# Side-chain changes in a minibinder against RuvC

The target was the crossover junction endodeoxyribonuclease RuvC from Myxococcia.

Target sequence: MADTLVLGIDPGSHRLGYGLVIRKGNKYIHVAHGMIKAPSTALLPERLRVIAEGLEAVLAAHKPGVVALEQAFVSRDPHAALVIGHARGVAMLLAARAGLTVVEYPPAVVKRSVTGNGRAEKSQVGAMIQRMLGLAEPAQEDAADALAVAITHANATGLAALLKRA

Starting minibinder: EFYFNLRVSPARRPPLLRRAIALARRAGPDSDRLIRRLRRAFRSSGDSESSSRRASRAYFLAYRAARR

Every structure and outcome here was computed, with nothing measured in a lab.

## The binder's helices and strand

The first variant, R12H/Y59D, had far lower predicted affinity than the starting design. Binder Arg12, in helix 1, had rested on target Val31, while binder Tyr59, in helix 3, had covered target Ala57 and Ala61 and hydrogen-bonded to their backbone. Aspartate probably suited that alanine surface poorly, but the variant could not be placed reliably and neither change was isolated.

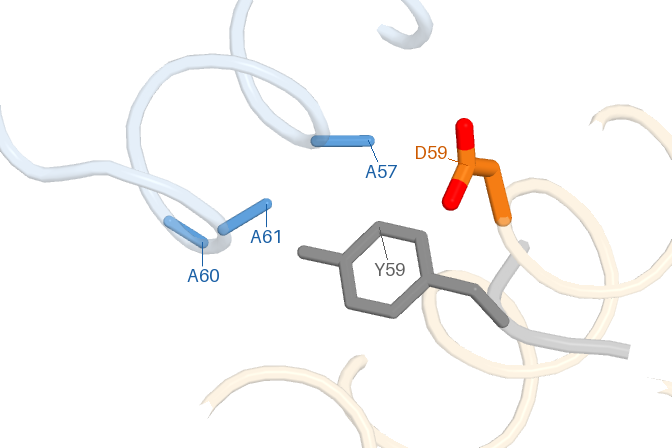
Y59D laid onto the earlier pose, with the old side chain gray, the new one orange, and target Ala57, Ala60 and Ala61 blue. Here and below, any dashes link polar atoms that lie close in one sampled model; a bond that most other predictions lack is treated as absent in the text.

Modelling put Y3S/S9V far below the running best. Binder Tyr3, on the strand, had leaned on target Met35 and paired its backbone with target Lys37. In the following loop, binder Ser9 had hydrogen-bonded to the backbone of target His30 and Val31. No dependable complex emerged, and losing either the ring or the small polar residue could have been responsible.

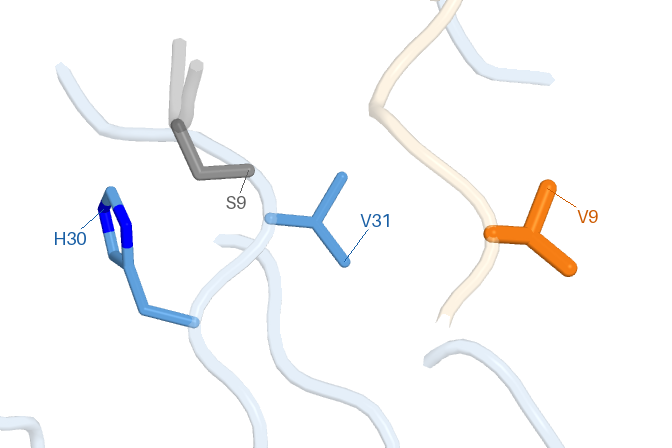
S9V laid onto the earlier pose, beside target His30 and Val31.

The computed effect of F2L/V8F on binding was strongly unfavorable. Binder Leu2 still reached target Val50 but not Pro39, and binder Phe8 met target His62 where valine had met Ala32. Despite new contacts from the helices, binder Tyr3 lost target Met35 and binder Phe4 lost target Gly54 and Ala57, suggesting that the strand sat less snugly.

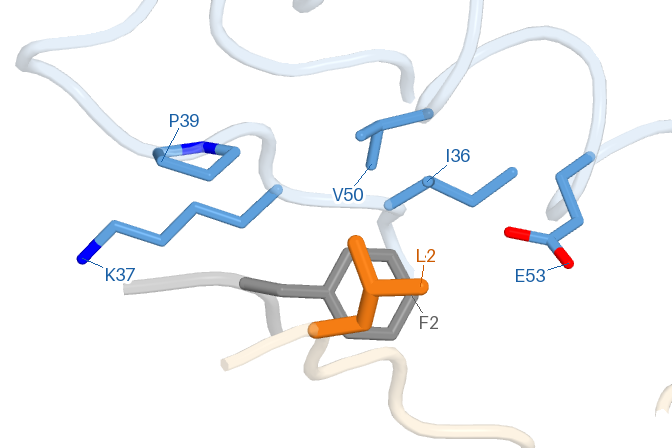
F2L with target Ile36, Lys37, Pro39, Val50 and Glu53.

## Helix 3 and the middle of the strand

Y63H was predicted to reduce affinity sharply. Binder Tyr63 had lain across Glu56, Ala57 and Ala60 of the target helix, and with histidine the binder's placement became uncertain. Alanines leave a flat, nonpolar patch on a helix, which a smaller, more polar ring may have covered poorly.

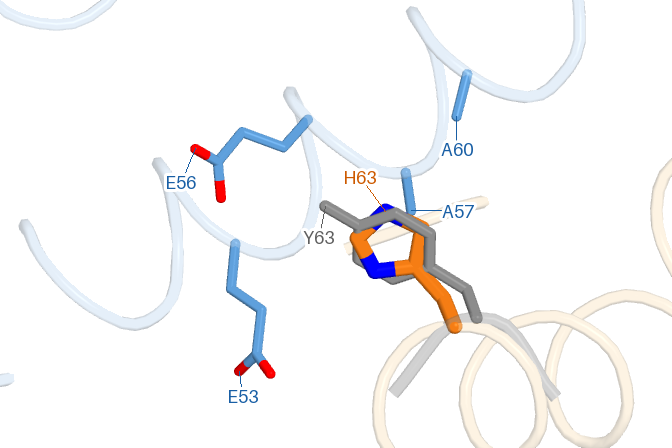
Y63H laid onto the earlier pose, with target Glu53, Glu56, Ala57 and Ala60.

In the Y63K variant, modelled recognition of the target was much poorer. Lysine might have been expected to pair with target Glu56, but no trustworthy pose resulted. The patch under binder Tyr63 apparently valued a broad packing surface over a complementary charge.

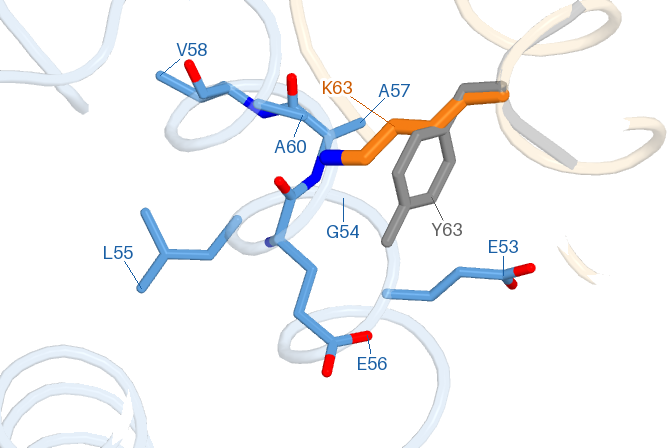
Y63K laid onto the earlier pose, along target Glu53 to Val58 and Ala60.

Carrying L6Y/Y63V, the binder was expected to attach far less firmly. Binder Leu6 had fitted against target Tyr18 and His62, where tyrosine may have been too bulky, and valine offered the target helix much less surface than binder Tyr63. With no reliable pose, the two effects could not be separated.

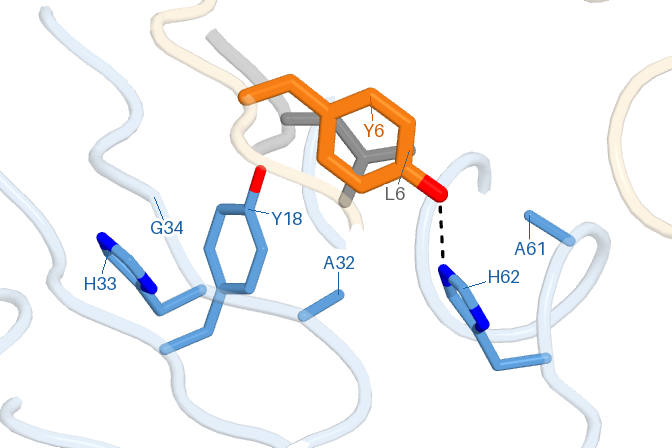
L6Y among target Tyr18, Ala32, His33, Gly34, Ala61 and His62.

## The strand, its loop and the helix 3 rings

Predicted affinity for S9A/F60R was lower than for the running best. Binder Ser9 had engaged target His30 and Val31, and binder Phe60 had sat on target Glu53 and Ala57. Neither replacement held a steady contact, even though arginine could in principle have paired with that glutamate. The salt bridge from binder Arg7 to target Glu137 also disappeared.

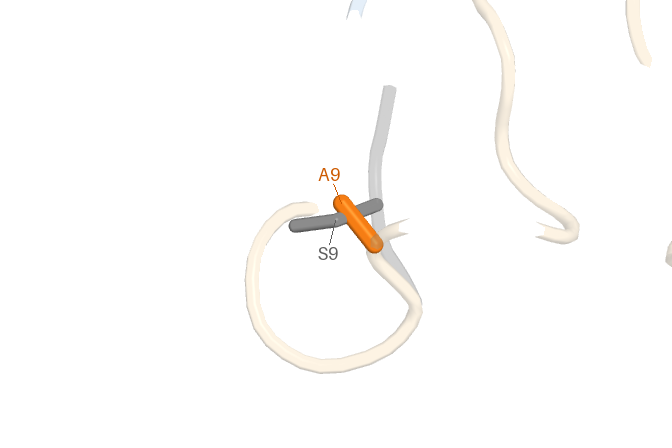
S9A with the old binder laid onto the new pose and no target residue close enough to draw.

L6R landed far below the running best in the predictions. It put a long, charged side chain where binder Leu6 had nestled against target Tyr18 and His62, and the complex was no longer well defined. The cost of burying a charge was a plausible cause.

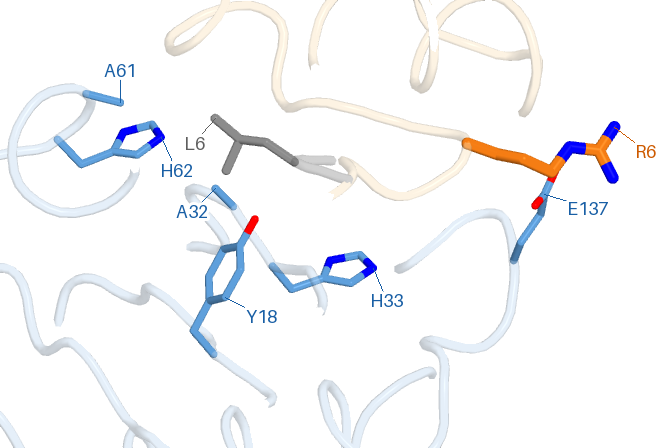
L6R laid onto the earlier pose, near target Tyr18, Ala32, His33, Ala61, His62 and Glu137.

N5E was computed to be strongly favorable for binding and became the running best. Binder Glu5 kept asparagine's backbone hydrogen bonds to target Tyr18 and Met35 and added packing against target Gly34, while binder Leu6 lost target His62. The longer side chain may have lain better along the target strand, but these modest shifts did not explain so large a gain.

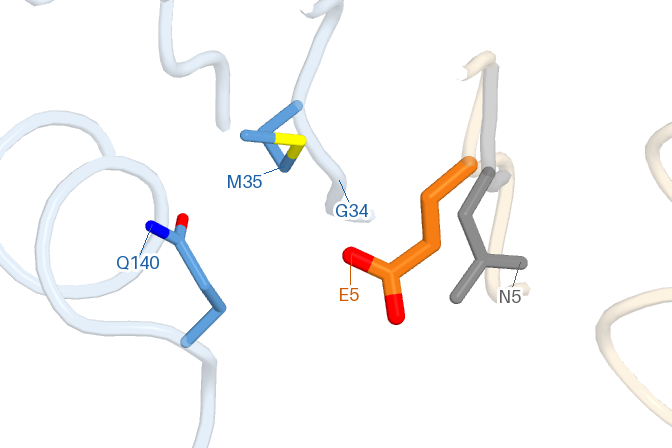
N5E beside target Gly34, Met35 and Gln140.

Added to N5E, R7D/S9D greatly reduced predicted affinity. Binder Arg7 had lain against target His33 and paired with its backbone, and binder Ser9 had continued that pairing at target Val31. Aspartate is a poor strand former and may have disrupted this stretch, though no reliable pose was available to confirm it.

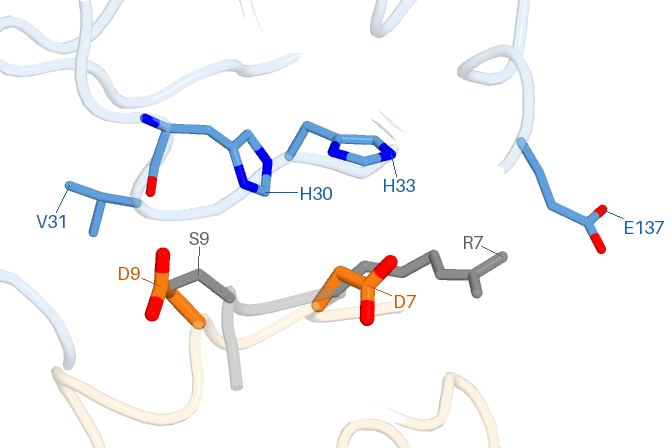
R7D and S9D with target His30, Val31, His33 and Glu137.

With L6M/Y63F, modelled recognition was better, and both changes were carried forward alongside N5E. Binder Met6 reached target Ala61 and His62 as well as Tyr18, plausibly because methionine is flexible and nonpolar. Binder Phe63 kept tyrosine's contacts with target Glu56, Ala57 and Ala60, so the hydroxyl seemed dispensable. Binder Ser9 and Leu16 also picked up packing on target Val31 and Ala61, respectively. Neither change could be credited alone.

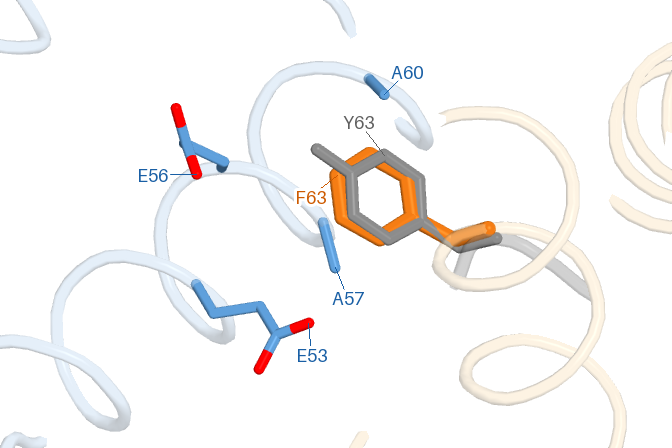
Y63F against target Glu53, Glu56, Ala57 and Ala60.

A binder bearing F60P/F63L was predicted to hold on much less firmly. Binder Pro60 gave up phenylalanine's contacts with target Glu53 and Ala57, and binder Leu63 kept target Ala57 and Ala60 but not Glu56. Binder Met6 also lost target Ala61, and binder Tyr59 lost its hydrogen bond to target Ala57. Proline may have distorted helix 3, although the removal of both rings could also have accounted for the drop.

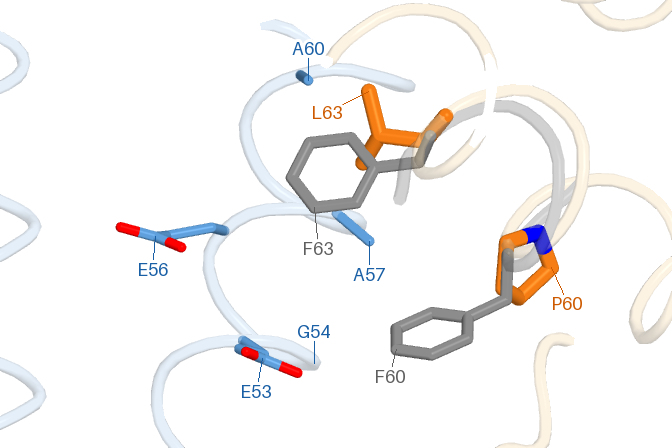
F60P and F63L with target Glu53, Gly54, Glu56, Ala57 and Ala60.

## Helices 1 and 3

The L16V variant's computed affinity was about the same as that of the running best, and it was not kept. Binder Leu16 had pressed on target Ala61, whereas the shorter valine only grazed target Ala61 and His62. This helix 1 contact seemed to contribute little.

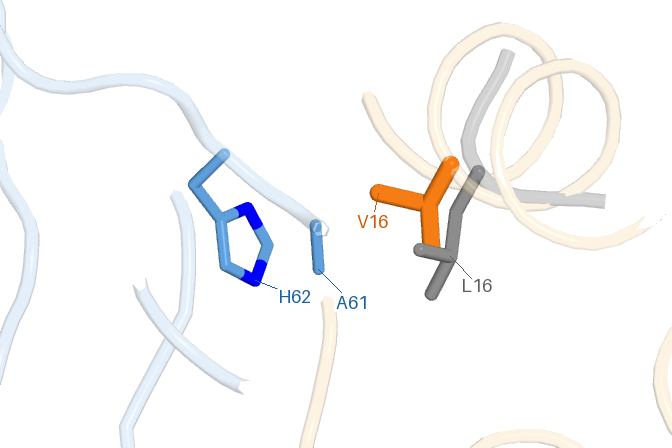
L16V near target Ala61 and His62.

The predictions placed Y59R far below the running best. Binder Arg59 made no lasting contact, forfeiting tyrosine's packing and hydrogen bonds at target Ala57 and Ala61. Its neighbors shifted too: binder Met6 traded target Ala61 for Val58, and binder Phe63 traded target Glu56 for Ala61. Since this change came alone, it pointed to binder Tyr59 as an anchor.

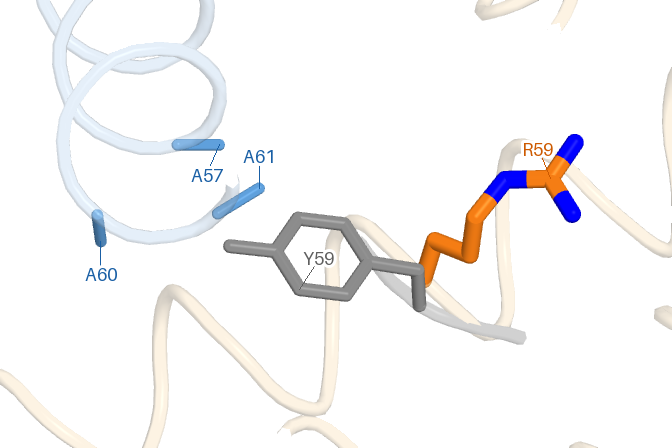
Y59R with target Ala57, Ala60 and Ala61.

A20G was roughly neutral for predicted binding and was not carried forward. Neither alanine nor glycine at this helix 1 position touched the target steadily. Next door, binder Arg19 gained a hydrogen bond to the backbone of target Ala60 but also came near the like charge of target Lys63.

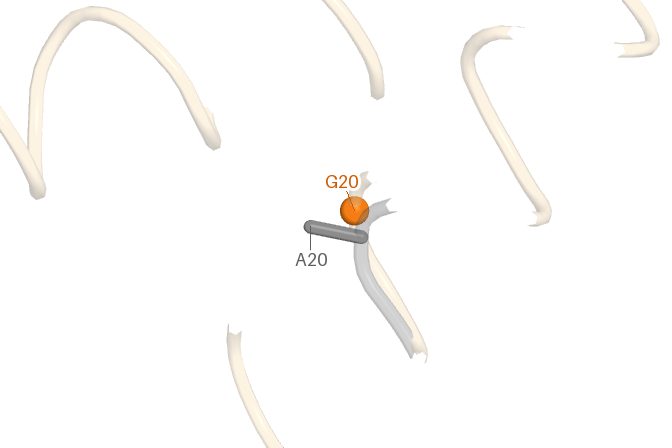
A20G, with no target residue close enough to draw.

E49D was essentially affinity-neutral in the modelled complex, so the running best stood. The change shortened a side chain in binder helix 3 while keeping its charge, and neither version had a persistent target contact, which probably explained the indifference.

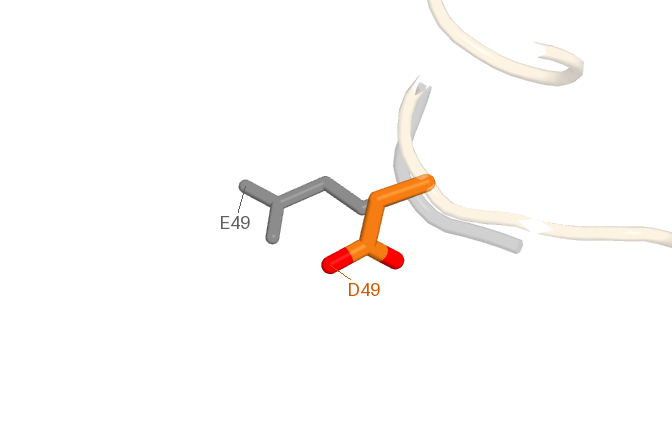
E49D, with no target residue within drawing range.

## The whole interface

The best design overall carried N5E/L6M/Y63F. It had a confidently modelled interface and was predicted to bind far better than the start.

Final sequence: EFYFEMRVSPARRPPLLRRAIALARRAGPDSDRLIRRLRRAFRSSGDSESSSRRASRAYFLAFRAARR

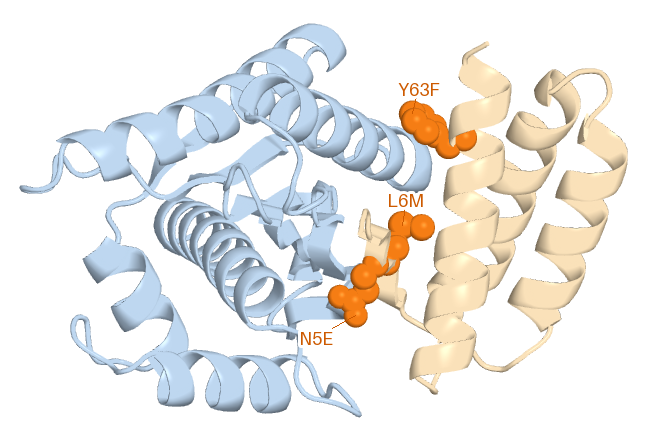
The final complex, with the target pale blue, the binder pale orange and the side chains changed by N5E/L6M/Y63F as orange spheres.

The predictions favored a binder strand and adjoining loop that paired backbone to backbone with target Val31, His33, Met35 and Lys37. On that binder strand, glutamate at position 5 gave the clearest gain, and position 6 suited a nonpolar leucine or methionine but not arginine. Binder Phe4, never varied, covered target Ile36, Gly54, Ala57 and Val58. Binder Phe2, Tyr3, Arg7, Val8 and Ser9 looked worth keeping, as did Arg12 in helix 1, though each was only changed as part of a pair.

Against the target's alanine-rich helix, the predictions favored broad aromatic rings on the binder: tyrosine at 59, phenylalanine or tyrosine at 63 and, on evidence from paired changes only, phenylalanine at 60. They argued against charged or smaller replacements for those rings, and more tentatively against proline in helix 3 and aspartates at 7 and 9. Small trims at binder positions 16, 20 and 49 made little predicted difference.